The target was 4-hydroxy-4-methyl-2-oxoglutarate aldolase from Comamonadaceae.

Target sequence: MTTYATADLCDRFGAQAQVCRAPVRPYGRHRAAQGLIDCLQCCEDAASLRTQLAQPGNGRILVVDGGASLRVALLGDRMARMAIDNGWGGVVINGAVRDVGHLQSMDVAVWALGHVPLRADAPERGRPGVEVSFGQAVFRPGDFICLDQDGVVVLSQALLNGFAI

Starting minibinder: SIRERFRKLFERAQELYRRIRRLDEDGRISPDFYESFVHLLMLIMIAYEESDGGGEEEARREAEELARELERYEREFEEYERRYRRRRR

Modelled complex:
Amino acid sequence: MTTYATADLCDRFGAQAQVCRAPVRPYGRHRAAQGLIDCLQCCEDAASLRTQLAQPGNGRILVVDGGASLRVALLGDRMARMAIDNGWGGVVINGAVRDVGHLQSMDVAVWALGHVPLRADAPERGRPGVEVSFGQAVFRPGDFICLDQDGVVVLSQALLNGFAI
Amino acid sequence: SIRERFRKLFERAQELYRRIRRLDEDGRISPDFYESFVHLLMLIMIAYEESDGGGEEEARREAEELARELERYEREFEEYERRYRRRRR
């Protein structure tokens, strides 16, 4: 299957290609990824993220709105391993990660805002499967996402209903 | 042309999508089948949109691959249709 470039999607889809302005960057060995998404909203709550990644990923990319918190890390190398083992195509985190030295050598796509060595410690109160918004982009379960070194682009599944040839 | 091949492929996939949605409304489609088909449909749409600017041999290979994938979904969906018709009898 062809891997698409975010810049090409922007050129071809124009305003229909949402560009996420949050400055997430790759932490894992994979510097590009794409697929359908699932979503999670949580606040400094790694337990909710663990619960989601424990499910079969089926190649989906999990988009996590962690409220842009850089106080504590939502994901480290153990949860990245879980994502790999359960077939997730990647994880995009509006928040922080840790274990950066280990992550960079793992065969995983992890995008995040930054890193901090402290583990997230809030109670499990996350909301899986809901629409999330950050970086001036809206992410809905079932949308298509493309990640590369230029950034993050989202195409709405709704385009399938209105696309005219 | 290669763009016309992708256009026809996308139209064929959209027709299957309409049929899949009808059965999905009755709860007769597994969520995994539905999701994986939507992913293929998105890829076909993107391939069509990108088709006017590339190397022709790579595009032909992509079109053939997407067509084989679509054919697999068409065959699997026929099984859903057979089960649906049996229940209606």

All structures and binding effects described here were computed, not measured.

The first round changed the binder's Glu49 to Met and Glu50 to Asp, both in helix 2, and predicted binding was essentially unchanged. Met49 lay against the target's Arg12, Phe13 and Phe163, just as the glutamate had. Asp50 gained a salt bridge to Arg12 but remained near the target's like-charged Asp8. The starting design stayed in place.

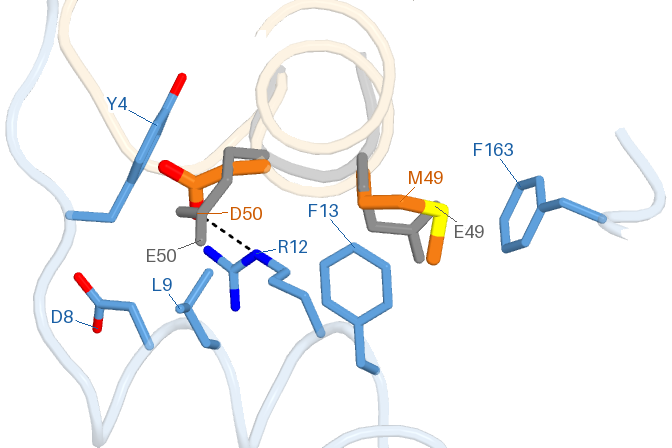
Glu49 to Met and Glu50 to Asp near the target's Asp8, Arg12, Phe13 and Phe163, with old side chains gray, new ones orange and target residues blue. Here and below, any dashes link polar atoms that lie close in one sampled model; some don't hold up in repeat predictions, and the text doesn't count them.

Changing Phe10 to Leu in the binder's helix 1 ranked far lower. The ring had rested on the target's Phe163 and Ile165, whereas leucine made no lasting contact. The binder shifted, and its Glu35 lost a salt bridge to the target's Arg60, suggesting that the ring helped set this design's orientation.

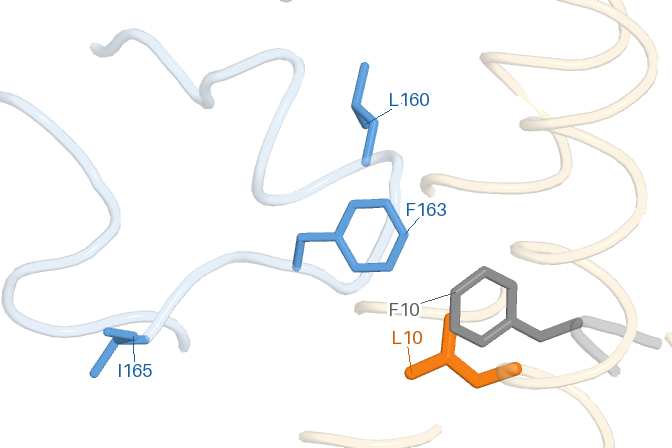
Phe10 to Leu beside the target's Phe163 and Ile165.

With Phe10 to Glu, predicted affinity also fell sharply. The binder could no longer be placed reliably, perhaps because a carboxylate was a poor partner for the target's nonpolar Phe163 and Ile165.

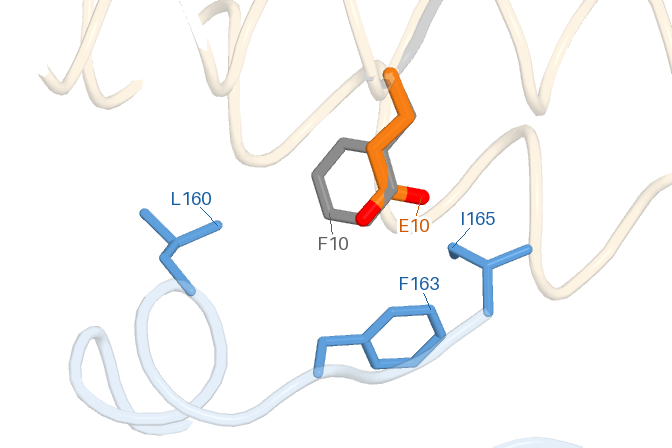
Phe10 to Glu, overlaid on the earlier pose, near the target's Phe163 and Ile165.

His39 to Val with Glu50 to Tyr ranked worse. Val39 kept the histidine's contact with the target's Leu36 but fell short of Phe144, while Tyr50 spread over the target's Tyr4, Asp8 and Arg12. The binder's Tyr48 also left the target's Phe163. Either substitution could have been responsible.

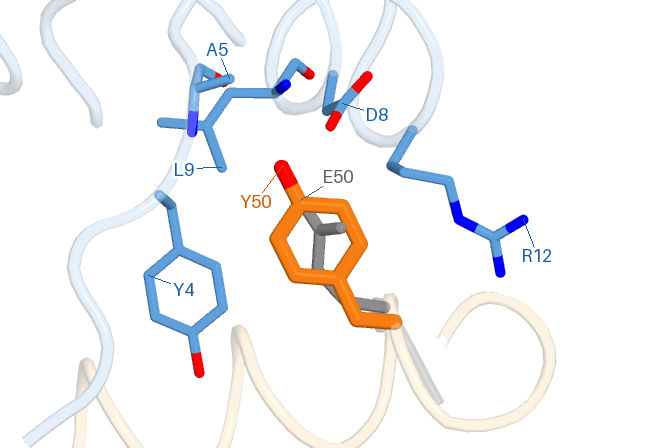
Glu50 to Tyr among the target's Tyr4, Asp8 and Arg12.

Asp52 to Glu, in the loop after the binder's helix 2, made no appreciable difference to the ranking. Both acids formed a salt bridge with the target's Arg12, so the extra methylene seemed to add nothing.

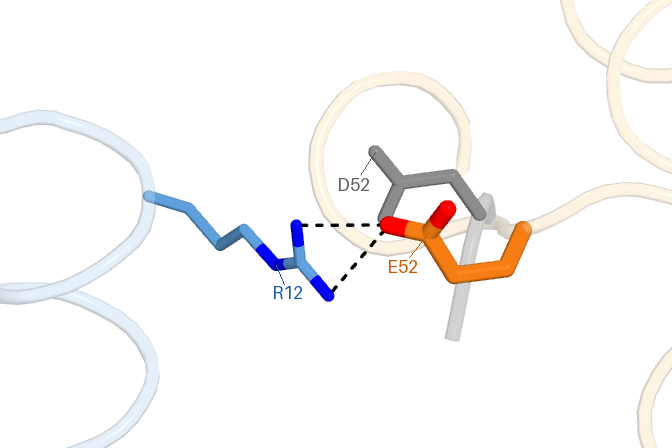
Asp52 to Glu beside the target's Arg12.

Replacing Arg21 with Leu in helix 1 greatly reduced predicted binding. The arginine had hydrogen-bonded to the target's Asn161, which a leucine side chain cannot do. That loss may have mattered, although the variant's placement was too uncertain to tell.

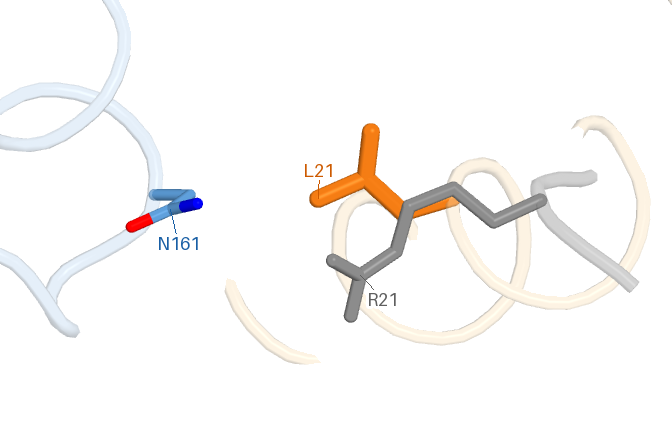
Arg21 to Leu near the target's Asn161.

The pairing of Arg7 to Lys and His39 to Leu ranked about level with the starting design. Lysine preserved the arginine's contact with the target's Ile165. Leu39 covered the target's Leu36 and Phe144, as histidine had, and also reached Gly35. Neither substitution was kept.

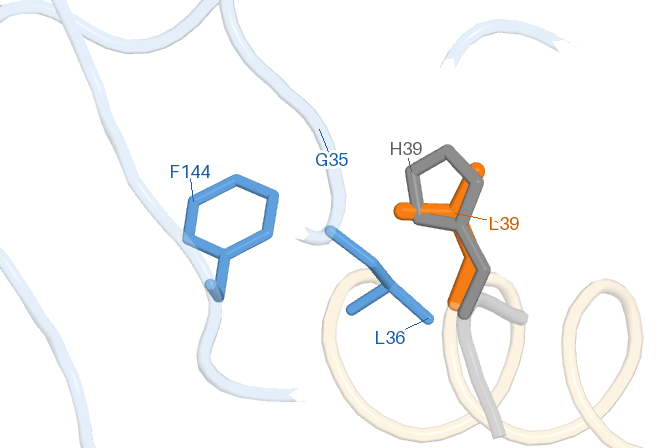
His39 to Leu against the target's Gly35, Leu36 and Phe144.

Predicted affinity decreased with Leu43 to Ile and Asp52 to Glu. Ile43 retained contact with the target's Met1 and Phe144 and added Tyr4, but Glu52 now only grazed the target's Arg12, and the binder's Tyr48 lost the target's Phe163. Since Glu52 alone had been neutral, the β-branched isoleucine, or the combination, was the likely cause.

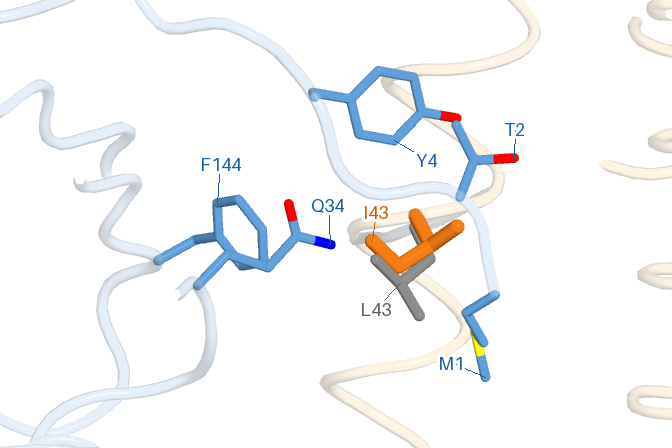
Leu43 to Ile near the target's Met1, Tyr4 and Phe144.

Asp32 to Asn together with Glu50 to Gln left predicted binding much as it was. Either residue at position 32 just brushed the target's Asn58. Gln50 traded the target's Tyr4 for Arg12 and removed the like charge beside Asp8, with no evident net benefit.

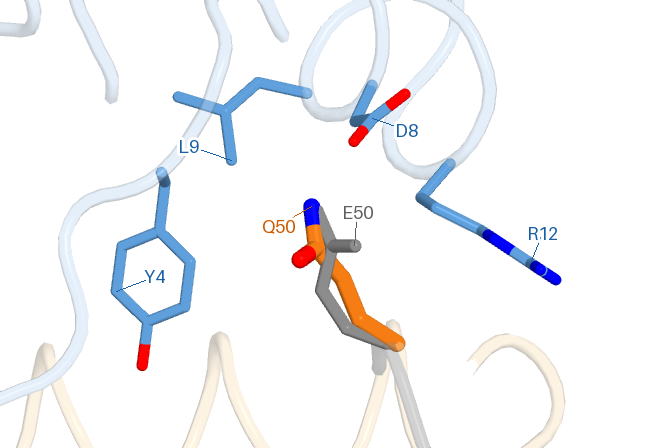
Glu50 to Gln near the target's Tyr4, Asp8 and Arg12.

Ile46 to Phe, in helix 2, was expected to hurt badly. Isoleucine had nestled among the target's Tyr4, Phe13, Phe144 and Leu155, while phenylalanine touched only Tyr4 and Arg12. The binder moved and lost its contacts with the target's Leu36 and Arg60, as though the ring were too bulky for this hydrophobic recess.

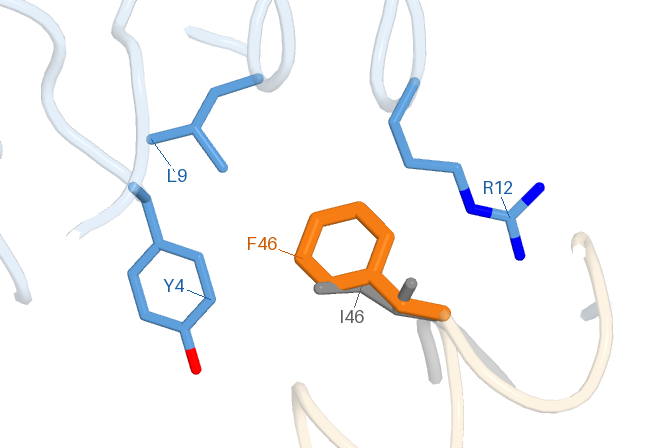
Ile46 to Phe near the target's Tyr4, Leu9 and Arg12, with the old binder overlaid on the new pose.

His39 to Leu combined with Leu43 to His ranked higher, and this became the best design so far. Leu39 maintained contact with the target's Leu36 and Phe144. His43 stayed on the target's Met1, gave up Phe144 and hydrogen-bonded to Tyr4, which the binder's Glu62 released. In helix 1, Gln14 gained a hydrogen bond to the backbone of the target's Leu160, and Tyr17 engaged the target's Gln157 and Leu160. Leu39 had brought no gain alongside Lys7, which hinted at a role for the polar imidazole, but His43 was never tested alone.

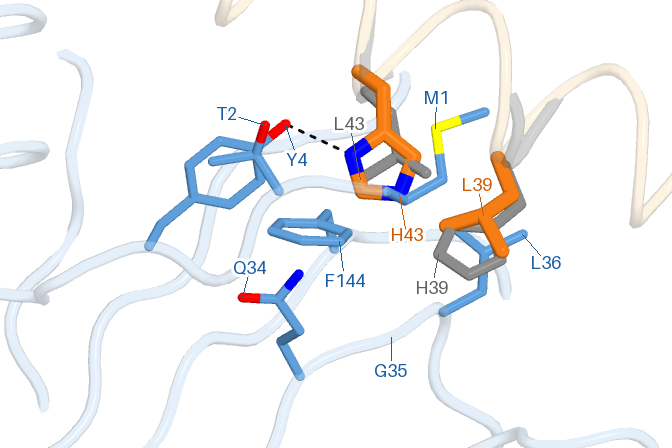
Leu43 to His and His39 to Leu beside the target's Met1, Tyr4, Leu36 and Phe144.

On that new background, Val38 to Gly with Glu69 to Thr ranked far worse and gave no dependable model of the complex. Val38 had touched the target's Leu36 and Gln157, whereas Glu69, in helix 3, had no persistent partner on the target. Glycine removes a side chain and tends to destabilize helices, making it the likelier, though unproven, culprit.

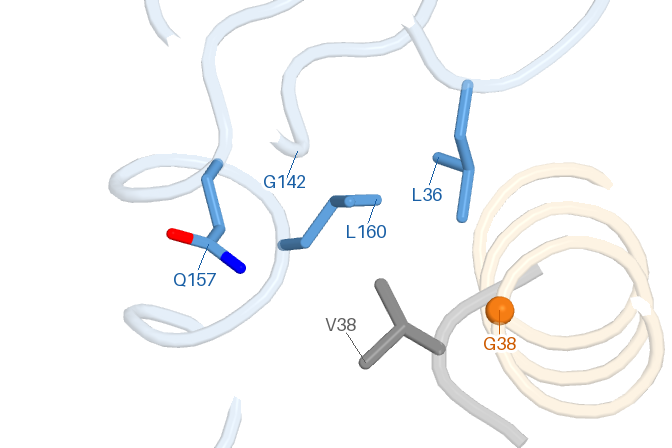
Val38 to Gly near the target's Leu36 and Gln157.

Phe10 to Thr and Met45 to Ser together cut predicted affinity steeply, again leaving the binder's position unresolved. Phe10 had met the target's Phe163, and Met45 its Phe13, Leu159 and Leu160. Small hydroxyl side chains probably covered this greasy surface poorly, though their separate effects were unknown.

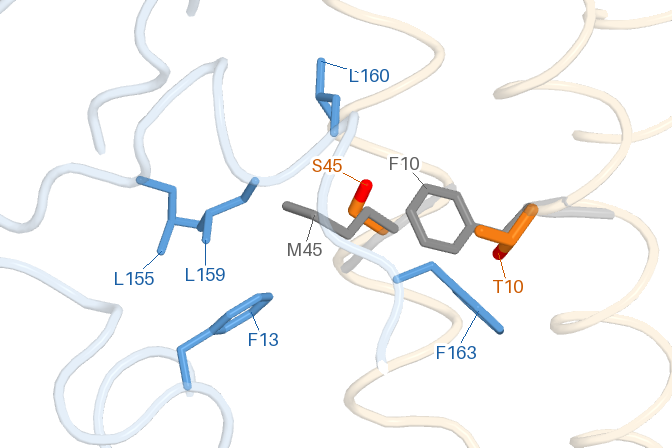
Met45 to Ser and Phe10 to Thr, overlaid on the earlier pose, near the target's Phe13, Leu159, Leu160 and Phe163.

With Met42 to Phe, in helix 2, predicted binding improved. Methionine had reached the target's Phe144 and Leu160. The ring kept both and extended to Leu36, Asp143, Leu155, Ser156 and Gln157, apparently filling a largely hydrophobic hollow that methionine had only partly occupied. This substitution joined Leu39 and His43 in the best design so far.

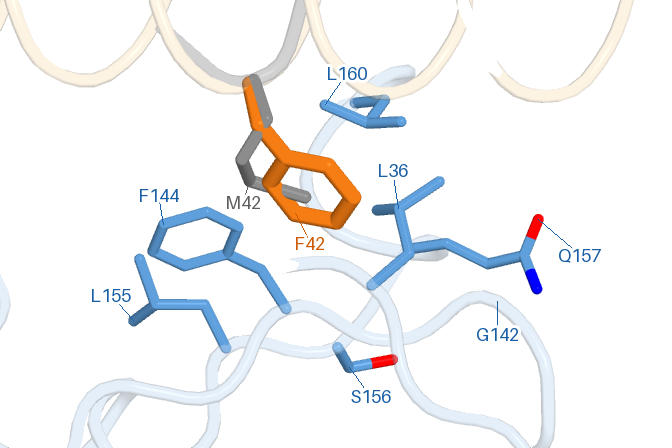
Met42 to Phe among the target's Leu36, Phe144, Leu155, Gln157 and Leu160.

Glu35 to Tyr plus Glu49 to Tyr ranked neither higher nor lower to any real degree, and was not retained. Tyr35 replaced the salt bridge to the target's Arg60 with a hydrogen bond and also touched Leu36 and Asn58. Tyr49 stayed on the target's Phe13, left Phe163 and hydrogen-bonded to Gln16. These exchanges may simply have balanced out.

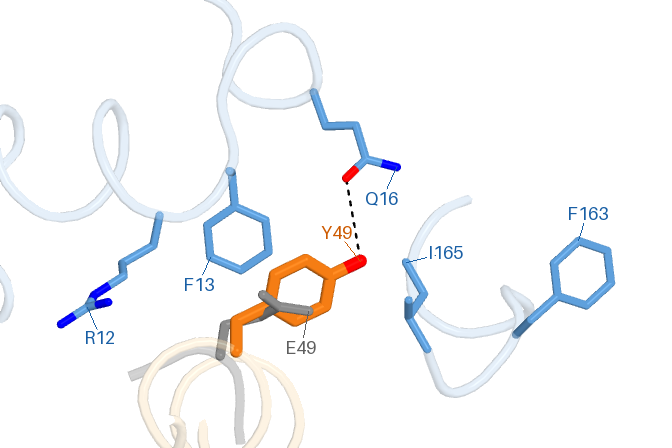
Glu49 to Tyr near the target's Phe13, Gln16 and Phe163.

Predicted affinity held roughly steady with Met45 to Leu and Glu49 to Tyr, so the best design so far stood. Leu45 kept the target's Phe13 but lost Leu159, Leu160 and Phe163. Tyr49 contacted the target's Arg12, Phe13 and Ile165 and again bonded to Gln16, possibly making up for the shorter reach of leucine.

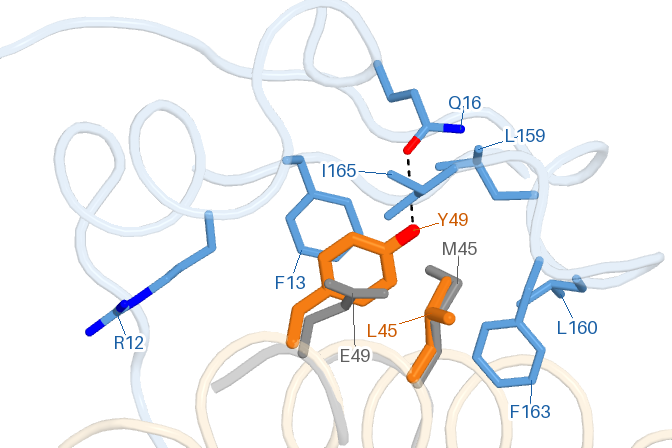
Met45 to Leu and Glu49 to Tyr near the target's Phe13, Gln16, Leu160 and Phe163.

Phe10 to Leu, now made in the design carrying Leu39, Phe42 and His43, ranked about the same and was not adopted. Leucine again failed to hold the target's Phe163, yet the earlier penalty was gone. Phe42 and the helix 1 contacts of Gln14 and Tyr17 may have made the binder less dependent on this ring.

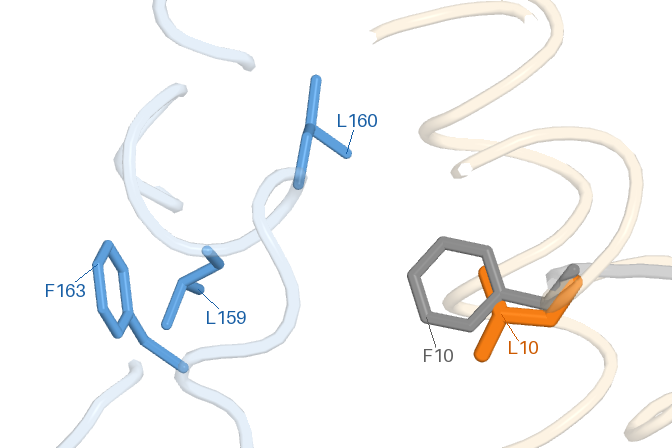
Phe10 to Leu near the target's Leu159, Leu160 and Phe163.

The best design overall ranked above the start and had a confidently predicted interface. It carried His39 to Leu, Met42 to Phe and Leu43 to His.

Final sequence: SIRERFRKLFERAQELYRRIRRLDEDGRISPDFYESFVLLLFHIMIAYEESDGGGEEEARREAEELARELERYEREFEEYERRYRRRRR

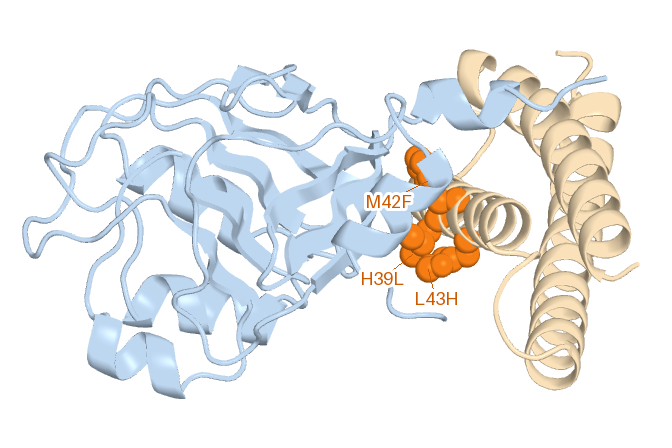
The final complex, with the target pale blue, the binder pale orange and the side chains that differ from the start as orange spheres.

Taken together, the predictions favored a hydrophobic face on the binder's helix 2, matched in shape to the target. Position 42 preferred phenylalanine to methionine between the target's Leu36, Phe144 and Leu160, while position 46 preferred the compact isoleucine to a ring beside the target's Phe13 and Leu155. Valine at 38 and methionine or leucine at 45 completed that face. Leucine at 39 was favored in combination with histidine at 43, which hydrogen-bonded to the target's Tyr4.

Around this core, the predictions supported keeping Arg21 and an acid at 52 facing the target's Arg12, with Phe10 the safer choice beside the target's Phe163, especially in the starting design. Changes at binder positions 35, 49 and 50 brought no predicted gain. The things to avoid were extra bulk at 46, a negative charge at 10 and, on the evidence of paired substitutions, isoleucine at 43, glycine at 38 and small polar residues at 10 and 45 together.